Biochemist: The target is the chloroplast short-chain dehydrogenase TIC 32, from flowering plants: MWLFRRSKNGPSGFSSSSTSEEVTHGIDASALTAIVTGVRFAGASSGIGVETARVLALRGAHVIMAVRNMTAGRAVKDAIVKENHNAKVDVMELDLSSMASVRKFATEFNSLDLPLNILINNAGVGTSFKLSKDNIELVFATNHLGHFLLTELLLETMKNTACQSNIEGRIINLSSDLHKFSYDEGIRFDKLNDELGYNIWKSYSQSKLANILHANELARRLKEDGVQVTANSLHPGAVATNIFRNTFLSGFVSTLGKLVFKNVQQGASTTCYIALHPNVKGVSGEYFKDNNISKSDPKAQDTELAKKLWDFSLKLIHHA

The starting design is a 64-residue minibinder: MTKDELNEIMIEIFEILHEALFKALKELNGGDDSDETNDKIDKEVEKMLDKFADFFNDILFKKF

The predicted pose of the binder on its target:
């Protein structure tokens, strides 16, 4: 198979090959304020958060990039503003693995008295077994709990913004189709911190399952409250990075990557589509792939698992 | 290369393998996009990736 067939457009009018600029073409976001978390400047999954921030700002939004590396964040802000002199981009420090950092971020953001229309929870770390400063398994703490706490702390601002502006608020959790590879029980509630049973692949997949479960339970609760705020999750696809540069594998990955990889503009497209596109208005509790509604694993659709994760997460953030 | 950098590489390889296997099996099914066919493909991809995950865990991380 020399090349895969080109993807056909889905019901949205877009496909896996659509770019972030294409899916937002003609949309005016100048009334909107967005937070993009988990923005990374090097390593795996680098570039999606930066491209998301760039395109939201291109469409006129005020974008706050929540970053661990403030120096790199300021350099990216400067590059965006140099390319687009009217861009409104700010950088704020956030370490999603630290509940103290998340609380400080939320306090500082809320003190600015800014509206908040769009919250993009963009996480994607995987690593060997470690505990966070809060004594919680690091991948779960970073990819799920940090975003869970941040969302809890910003939710009233988002509800108030939506009510006062009559503009739908949108919460977007980046996940992965790898969520299907979680542990058999879904979430290791009783063994979250158990190093002996830790599997790096399943623990990463567990965190991605948690991202979908969180969005689904949040969507249900927001609908019950009658507020004009939605919550959705997505798979961004496999995005080419330079992580293999200067390795023995570089030639192999380059060839294979041309068959299956998205570039960064394509990798950010589904996030930007959910964030800005009018066709997503009123859509909540859905899992997106390639700019279209898609099907998640049965475990991700388990409402009792989602409620259990929510209650478990509440307990963890109160103990920290 | 640090252990954390190696782990990130292996996670990205896992994302790549998943995407490639799904696309290959979809092509072998004539590109049929029905929910029934996609569910069957998902189950087969999951089985293959479970084996790859066990292989990577046992070989790459135990030896490095």
């Amino acid at each position: 198979m020399w090349l895969f067939r080109r993807s056909k457009n889905g019901p949205s009018g877009f496909s896996s090959s659509s770019t972030s600029e294409e899916v937002t073409h003609g949309i005016d976001a100048s009334a909107l304020t967005a937070i993009v978390t988990g923005v990374r400047f090097a390593g795996a999954s680098s570039g999606i958060g930066v491209e998301t921030a760039r395109v939201l700002a291109l469409r006129g939004a005020h974008v706050i990039m929540a970053v661990r590396n403030m120096t790199a964040g300021r350099a990216v802000k400067d590059a965006i503003v140099k390319e687009n002199h009217n861009a409104k981009v700010d950088v704020m420090e956030l370490d999603l693995s630290s509940m103290a950092s998340v609380r400080k971020f939320a306090t500082e953001f809320n003190s600015l008295d800014l509206p908040l229309n769009i919250l993009i929870n963009n996480a994607g770390v995987g690593t060997s077994f470690k505990l966070s400063k809060d004594n919680i398994e690091l991948v779960f703490a970073t990819n799920h709990l940090g975003h869970f706490l941040l969302t809890e702390l910003l939710l009233e601002t988002m509800k108030n913004t939506a009510c006062q502006s009559n503009i739908e608020g949108r919460i977007i959790n980046l996940s992965s189709d790898l969520h299907k590879f979680s542990y058999d029980e879904g979430i290791r509630f009783d063994k979250l911190n158990d190093e002996l049973g830790y599997n790096i692949w399943k623990s990463y997949s567990q965190s991605k399952l948690a991202n979908i479960l969180h969005a689904n339970e949040l969507a249900r609760r927001l609908k019950e409250d009658g507020v004009q705020v939605t919550a959705n999750s997505l798979h961004p696809g496999a995005v080419a990075t330079n992580i293999f540069r200067n390795t023995f594998l570089s030639g192999f990955v380059s060839t294979l990557g041309k068959l299956v990889f998205k570039n960064v503009q394509q990798g950010a497209s589904t996030t930007c589509y959910i964030a800005l596109h009018p066709n997503v208005k009123g859509v909540s509790g859905e899992y997106f792939k390639d700019n279209n509604i898609s099907k998640s694993d049965p475990k991700a659709q388990d409402t009792e698992l989602a409620k259990k994760l929510w209650d478990f997460s509440l307990k963890l953030i109160h103990h920290a | 290369m640090t252990k954390d950098e190696l782990n990130e590489i292996m996670i990205e390889i896992f994302e790549i393998l998943h995407e490639a296997l799904f696309k290959a099996l979809k092509e072998l099914n004539g590109g049929d996009d029905s929910d029934e066919t996609n569910d069957k493909i998902d189950k087969e991809v999951e089985k293959m990736l479970d084996k790859f995950a066990d292989f990577f865990n046992d070989i790459l991380f135990k030896k490095f």

Where does it sit?

Structural biologist: Its two helices lie across a mixed surface of the target, with aromatic residues such as Phe181 and Trp201, polar ones such as Thr127 and Ser176, and charged ones such as Arg40 and Lys180. The structures and all effects on binding are computed predictions, not measurements.

Biochemist: In the binder's first helix, Glu15 hydrogen-bonds to target Ser176 and Tyr204 and rests against Leu178. What happens to binding with E15G?

Structural biologist: It likely goes down, so the starting design remains the current lead. Glycine loses those hydrogen bonds and only grazes Leu178, and binder Lys23 loses its bond to the backbone of target Val260. The carboxylate probably anchors this stretch, and glycine may also destabilize the helix.

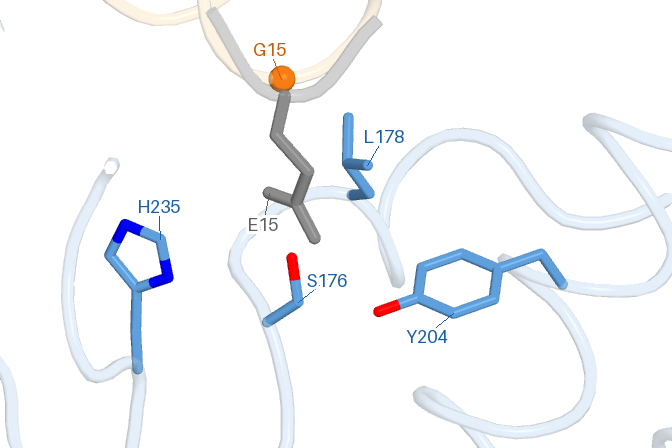
E15G, with the old side chain in gray, the new residue in orange, and target Ser176, Leu178 and Tyr204 in blue. Each close-up shows one of several predicted models, with close polar atoms joined by dashes; the text follows the consensus of the predictions, so the two can differ.

Biochemist: Binder Glu46, in the second helix, lies against target Phe181. Does E46N reduce binding?

Structural biologist: No, predicted binding increases greatly, and this design becomes the current lead. Asn46 keeps the Phe181 contact and hydrogen-bonds to the backbone of target Lys180. Elsewhere, binder Ile11 reaches target Gly126, while binder Glu12 lets go of target Thr241. The likely advantage is that an amide can donate a hydrogen bond to a backbone carbonyl, which a carboxylate cannot.

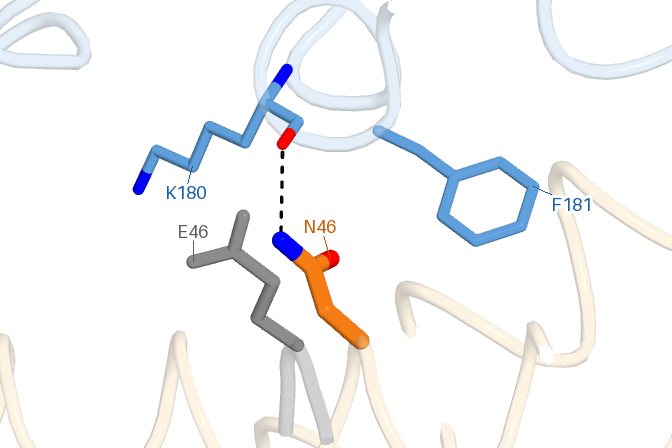
E46N beside target Lys180 and Phe181.

Biochemist: Binder Asn7, in the first helix, hydrogen-bonds to target Thr127 and Ser128 and touches Ile200. Is the N7I design going to bind worse?

Structural biologist: No, it is expected to bind better, and the swap is carried forward. Ile7 gives up the hydrogen bonds but fits against the same residues, and binder Glu12 regains its bond to target Thr241. Isoleucine plausibly suits the neighboring Ile200 and costs less to remove from water.

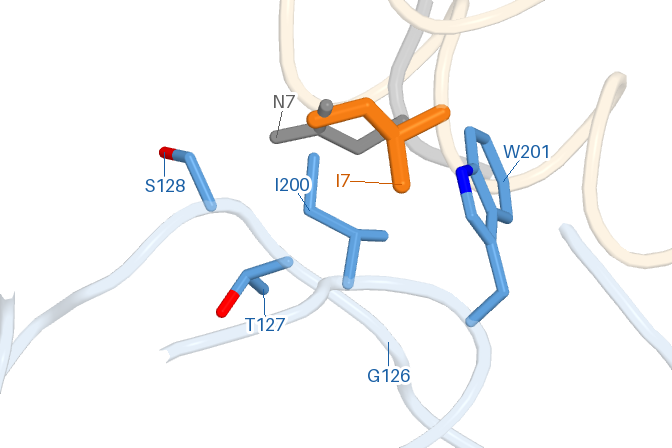
N7I among target Thr127, Ser128 and Ile200.

Biochemist: Midway along that helix, Ile16 contacts target Ala240 and Phe261. Is I16M worse at binding than the current lead?

Structural biologist: No, they're predicted to be comparable, so Ile16 stays. Methionine keeps Phe261 but loses Ala240. Nearby, binder Ala20 and Lys23 gain contacts with target Phe261 and Val260, respectively, while binder Glu19 leaves Val260. These shifts may cancel out.

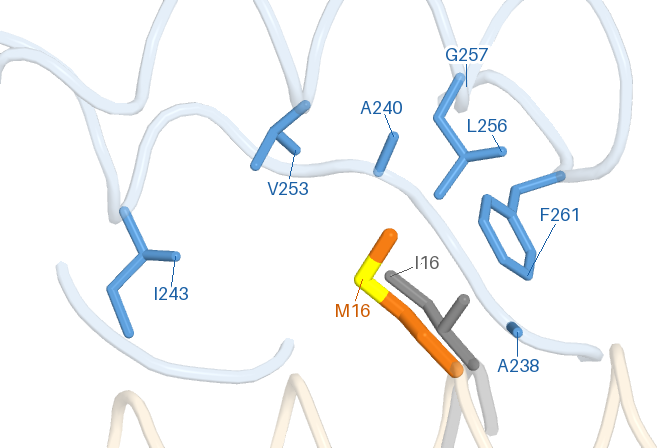
I16M with target Ala240, Leu256 and Phe261.

Biochemist: Binder Glu8, also in the first helix, makes a salt bridge with target Arg40 and a hydrogen bond to the backbone of target Ala44. Does E8S hold on more tightly?

Structural biologist: Seemingly not; its modelled grip stays similar, and the lead is unchanged. Serine keeps the backbone bond without the salt bridge, which suggests that the charge pair adds little.

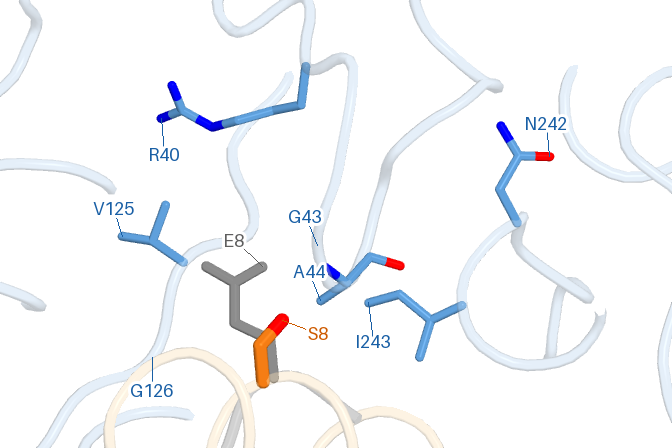
E8S near target Arg40 and Ala44.

Biochemist: One turn along, Glu12 touches target Ala44, Ala240 and Asn242, and hydrogen-bonds to Thr241 and the backbones of Asn242 and Ile243. What does E12D do to binding?

Structural biologist: It likely stays put, and Glu12 is retained. The shorter aspartate reaches only Ala44, and a salt bridge between binder Glu27 and target Arg5 also disappears. The lost hydrogen bonds may be worth little more than the bonds to water that replace them.

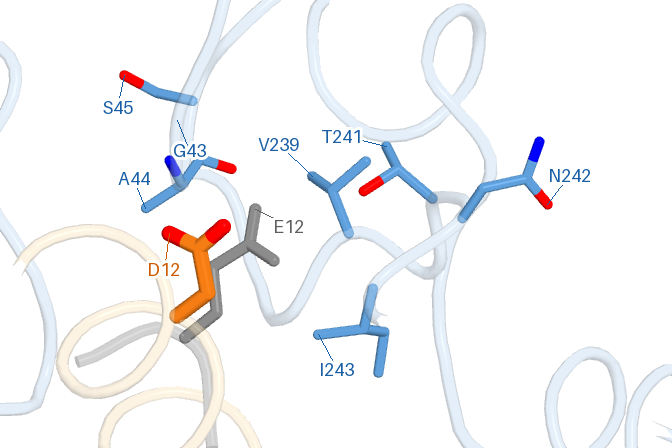
E12D with target Ala44, Thr241, Asn242 and Ile243.

Biochemist: Binder Lys23, late in the first helix, only brushes target Leu259 and Val260. Does K23R reduce binding?

Structural biologist: No, binding is predicted to hold, and the lead stays as it is. Arginine lies against target Phe4 instead. This looks like a peripheral position where either long, positive side chain will do.

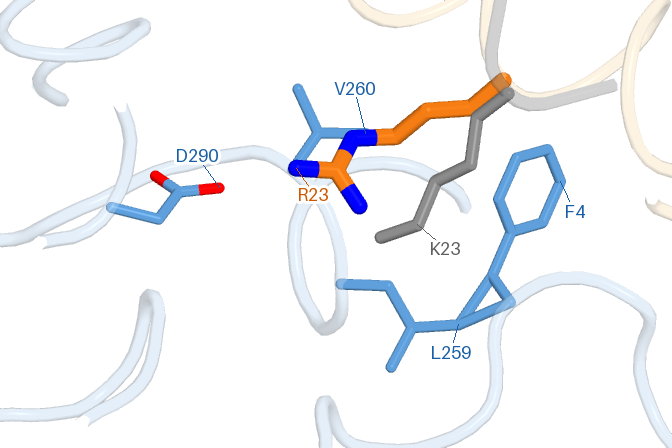
K23R alongside target Phe4, Leu259 and Val260.

Biochemist: Binder Ile11, in the same helix, nestles against target Gly126, Trp201 and Tyr204. Is the I11Y design going to bind worse?

Structural biologist: Yes, worse by prediction, so Ile11 stays. Tyrosine keeps those neighbors and adds target Ile200, including a hydrogen bond to its backbone. Binder Ile9 gains target Phe244, while binder Glu27 loses its salt bridge to target Arg5. The contacts don't readily explain the drop; perhaps the ring is too bulky for this space.

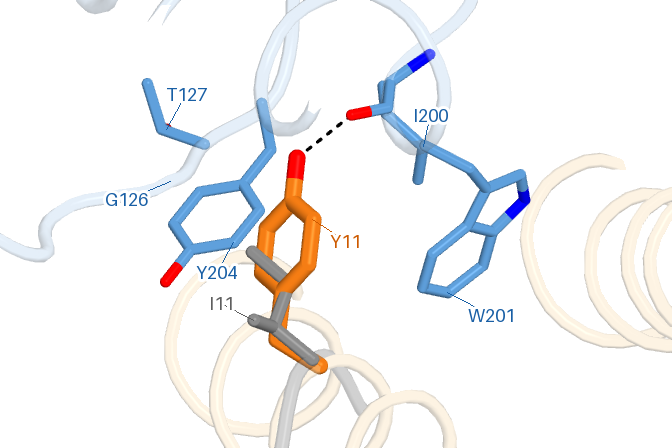
I11Y among target Gly126, Ile200, Trp201 and Tyr204.

Biochemist: On the binder's second helix, Asp50 touches target Phe181 and pairs with target Lys202. Is D50E a worse binder than the current lead?

Structural biologist: No, their computed binding is comparable, and the swap is not kept. Glutamate preserves both the ring contact and the salt bridge, so the site apparently accepts either length of acid.

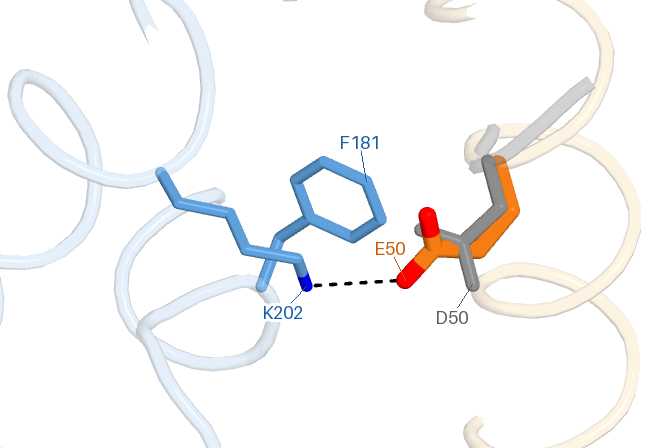
D50E beside target Phe181 and Lys202.

Biochemist: Binder Lys23 skims target Leu259 and Val260, while binder Asn46 bonds to the backbone of target Lys180 and touches Phe181. Does K23M+N46W hold on more tightly?

Structural biologist: Seemingly not; its predicted grip loosens sharply, and neither swap is kept. Met23 makes only glancing contact with target Phe4 and Val260. Trp46 leans on Lys180 and Phe181 but lacks the backbone bond. Binder Glu12, Phe14 and Glu19 also lose contact with target Ala44, Phe181 and Val260, respectively. I suspect the bulky tryptophan, since position 46 has already proved sensitive, but the paired swaps prevent a firm assignment.

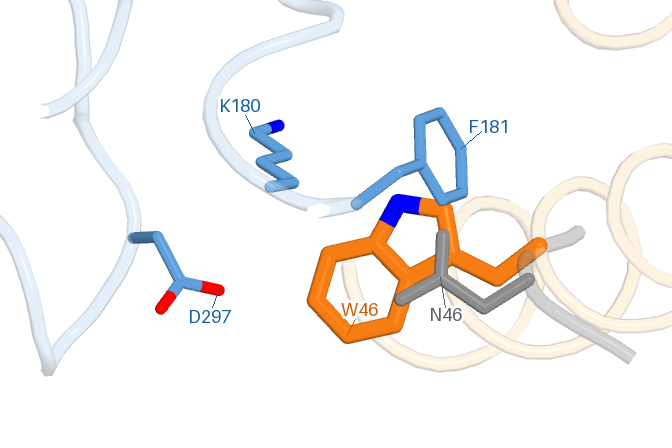
N46W with target Lys180, Phe181 and Asp297.

Biochemist: Binder Phe14, in the first helix, contacts target Phe181 and Trp201, while binder Asp58, in the second, has no lasting contact with the target. What happens to binding with F14L+D58K?

Structural biologist: It likely goes up, and both swaps enter the current lead. Leu14 touches only Trp201, and Lys58 still has no consistent partner. Binder Asp4 gains a hydrogen bond to the backbone of target Ser128, and binder Ile7 reaches Trp201. The smaller leucine might let the helix settle, or the charge reversal might act indirectly. Neither swap appears alone, so neither can take the credit.

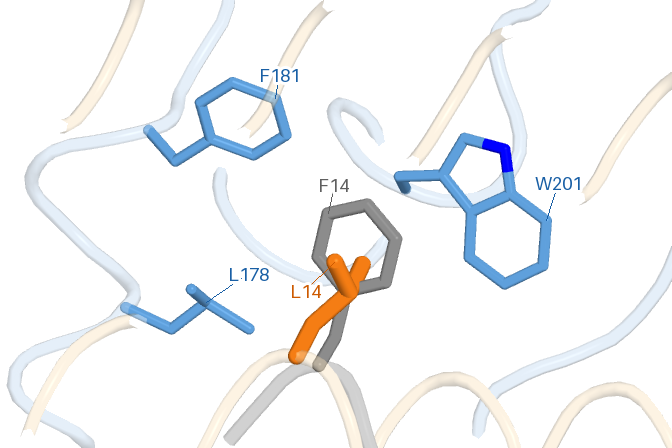
F14L among target Leu178, Phe181 and Trp201.

Biochemist: In this lead, binder Glu12 touches target Ala44 and hydrogen-bonds to Thr241. Does reversing its charge with E12K reduce binding?

Structural biologist: No, binding is expected to hold, and the lead keeps Glu12. Lysine trades those partners for target Phe244. Together with the aspartate design, this suggests that neither the charge nor the Thr241 bond is essential.

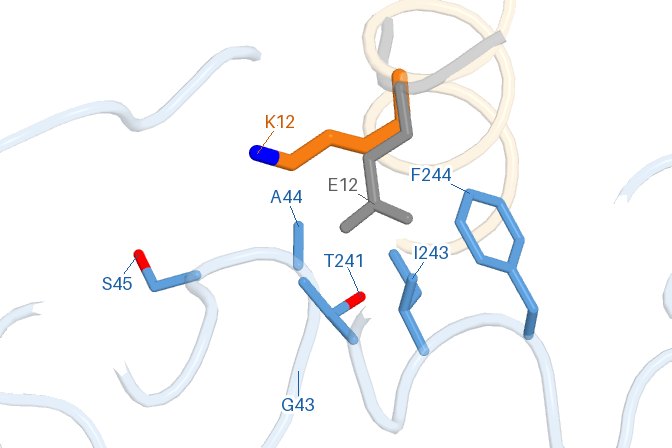
E12K near target Ala44, Thr241 and Phe244.

Biochemist: Binder Glu27, near the end of the first helix, now rests on target Trp2. Is E27F going to bind worse?

Structural biologist: No, about equally in the prediction, so the lead stands. Phenylalanine meets the same tryptophan. That residue sits at the target's probably mobile N-terminus, where an aromatic partner may offer little.

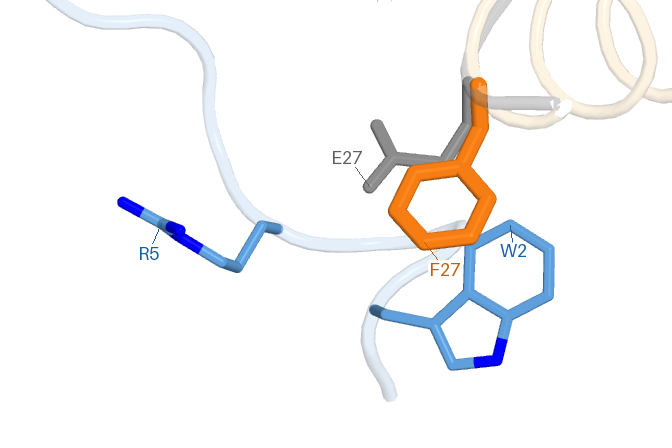
E27F beside target Trp2 and Arg5.

Biochemist: Binder Glu8 still pairs with target Arg40 and bonds to the Ala44 backbone, and His18, on the same binder helix, touches target Asp177 and Leu178. Is E8V+H18R worse at binding than the current lead?

Structural biologist: No, they're modelled as comparable, and neither swap is carried forward. Val8 exchanges its polar interactions for contact with target Asn242. Arg18 keeps histidine's neighbors and adds target Lys180, bringing like charges close. Binder Asp4 loses its hydrogen bonding to target Ser128, and binder Glu12 leaves Ala44. The swaps could each be neutral or could offset one another.

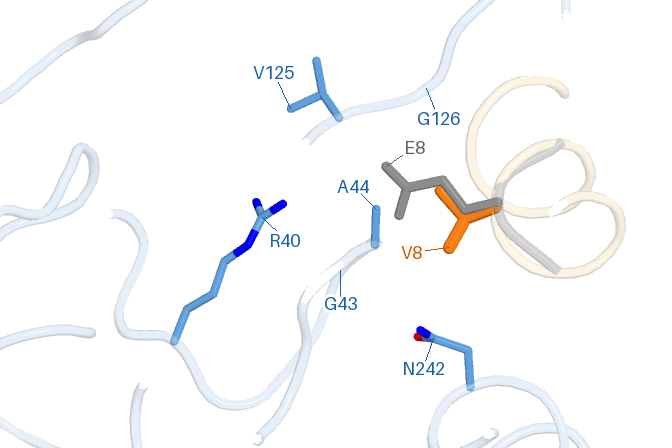
E8V with target Arg40, Ala44 and Asn242.

Biochemist: Binder Ala24, late in the first helix, just grazes target Trp2. Does A24W hold on more tightly?

Structural biologist: Seemingly not; its computed grip stays similar, and Ala24 remains. The new tryptophan finds no stable partner, and binder Glu12 loses contact with target Ala44. The added bulk probably points toward solvent.

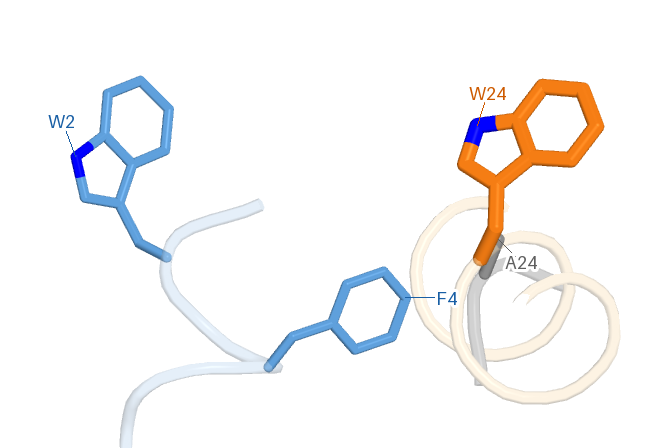
A24W near target Trp2 and Phe4.

Biochemist: Which design comes out best overall?

Structural biologist: The one carrying N7I+F14L+E46N+D58K. It is predicted to bind far better than the start, with a confidently modelled interface. Its sequence is: MTKDELIEIMIEILEILHEALFKALKELNGGDDSDETNDKIDKEVNKMLDKFADFFNKILFKKF

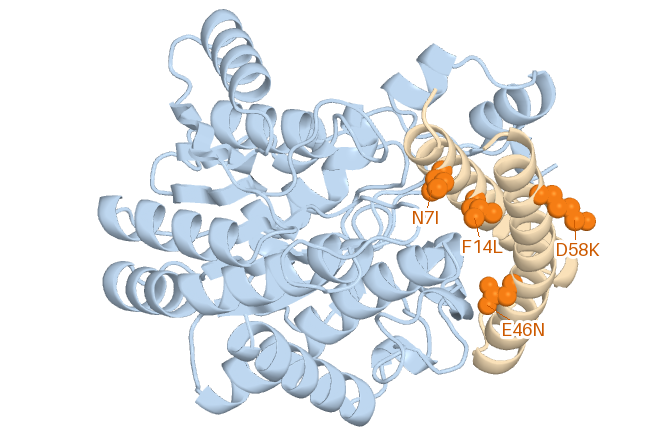
The whole final complex, with the target in pale blue, the binder in pale orange, and side chains that differ from the start as orange spheres.

Biochemist: So what does this target want from a binder?

Structural biologist: The predictions favor moderately sized hydrophobic side chains around target Trp201: isoleucine at binder positions 7 and 11, and leucine at 14, though that leucine is supported only together with Lys58. They also favor well-placed polar groups, with binder Glu15 reaching target Ser176 and Tyr204, and above all binder Asn46 bonding to the backbone of target Lys180 beside Phe181. Either acid at binder position 50 suits target Lys202, and either isoleucine or methionine at 16 suits target Phe261.

Binder positions 8, 12, 23, 24 and 27 each accept a swap with little predicted effect. What the predictions disfavor is glycine at 15, tyrosine at 11, and tryptophan at 46, at least alongside methionine at 23. At this site, a side chain's fit appears to matter more than how much of the target it touches.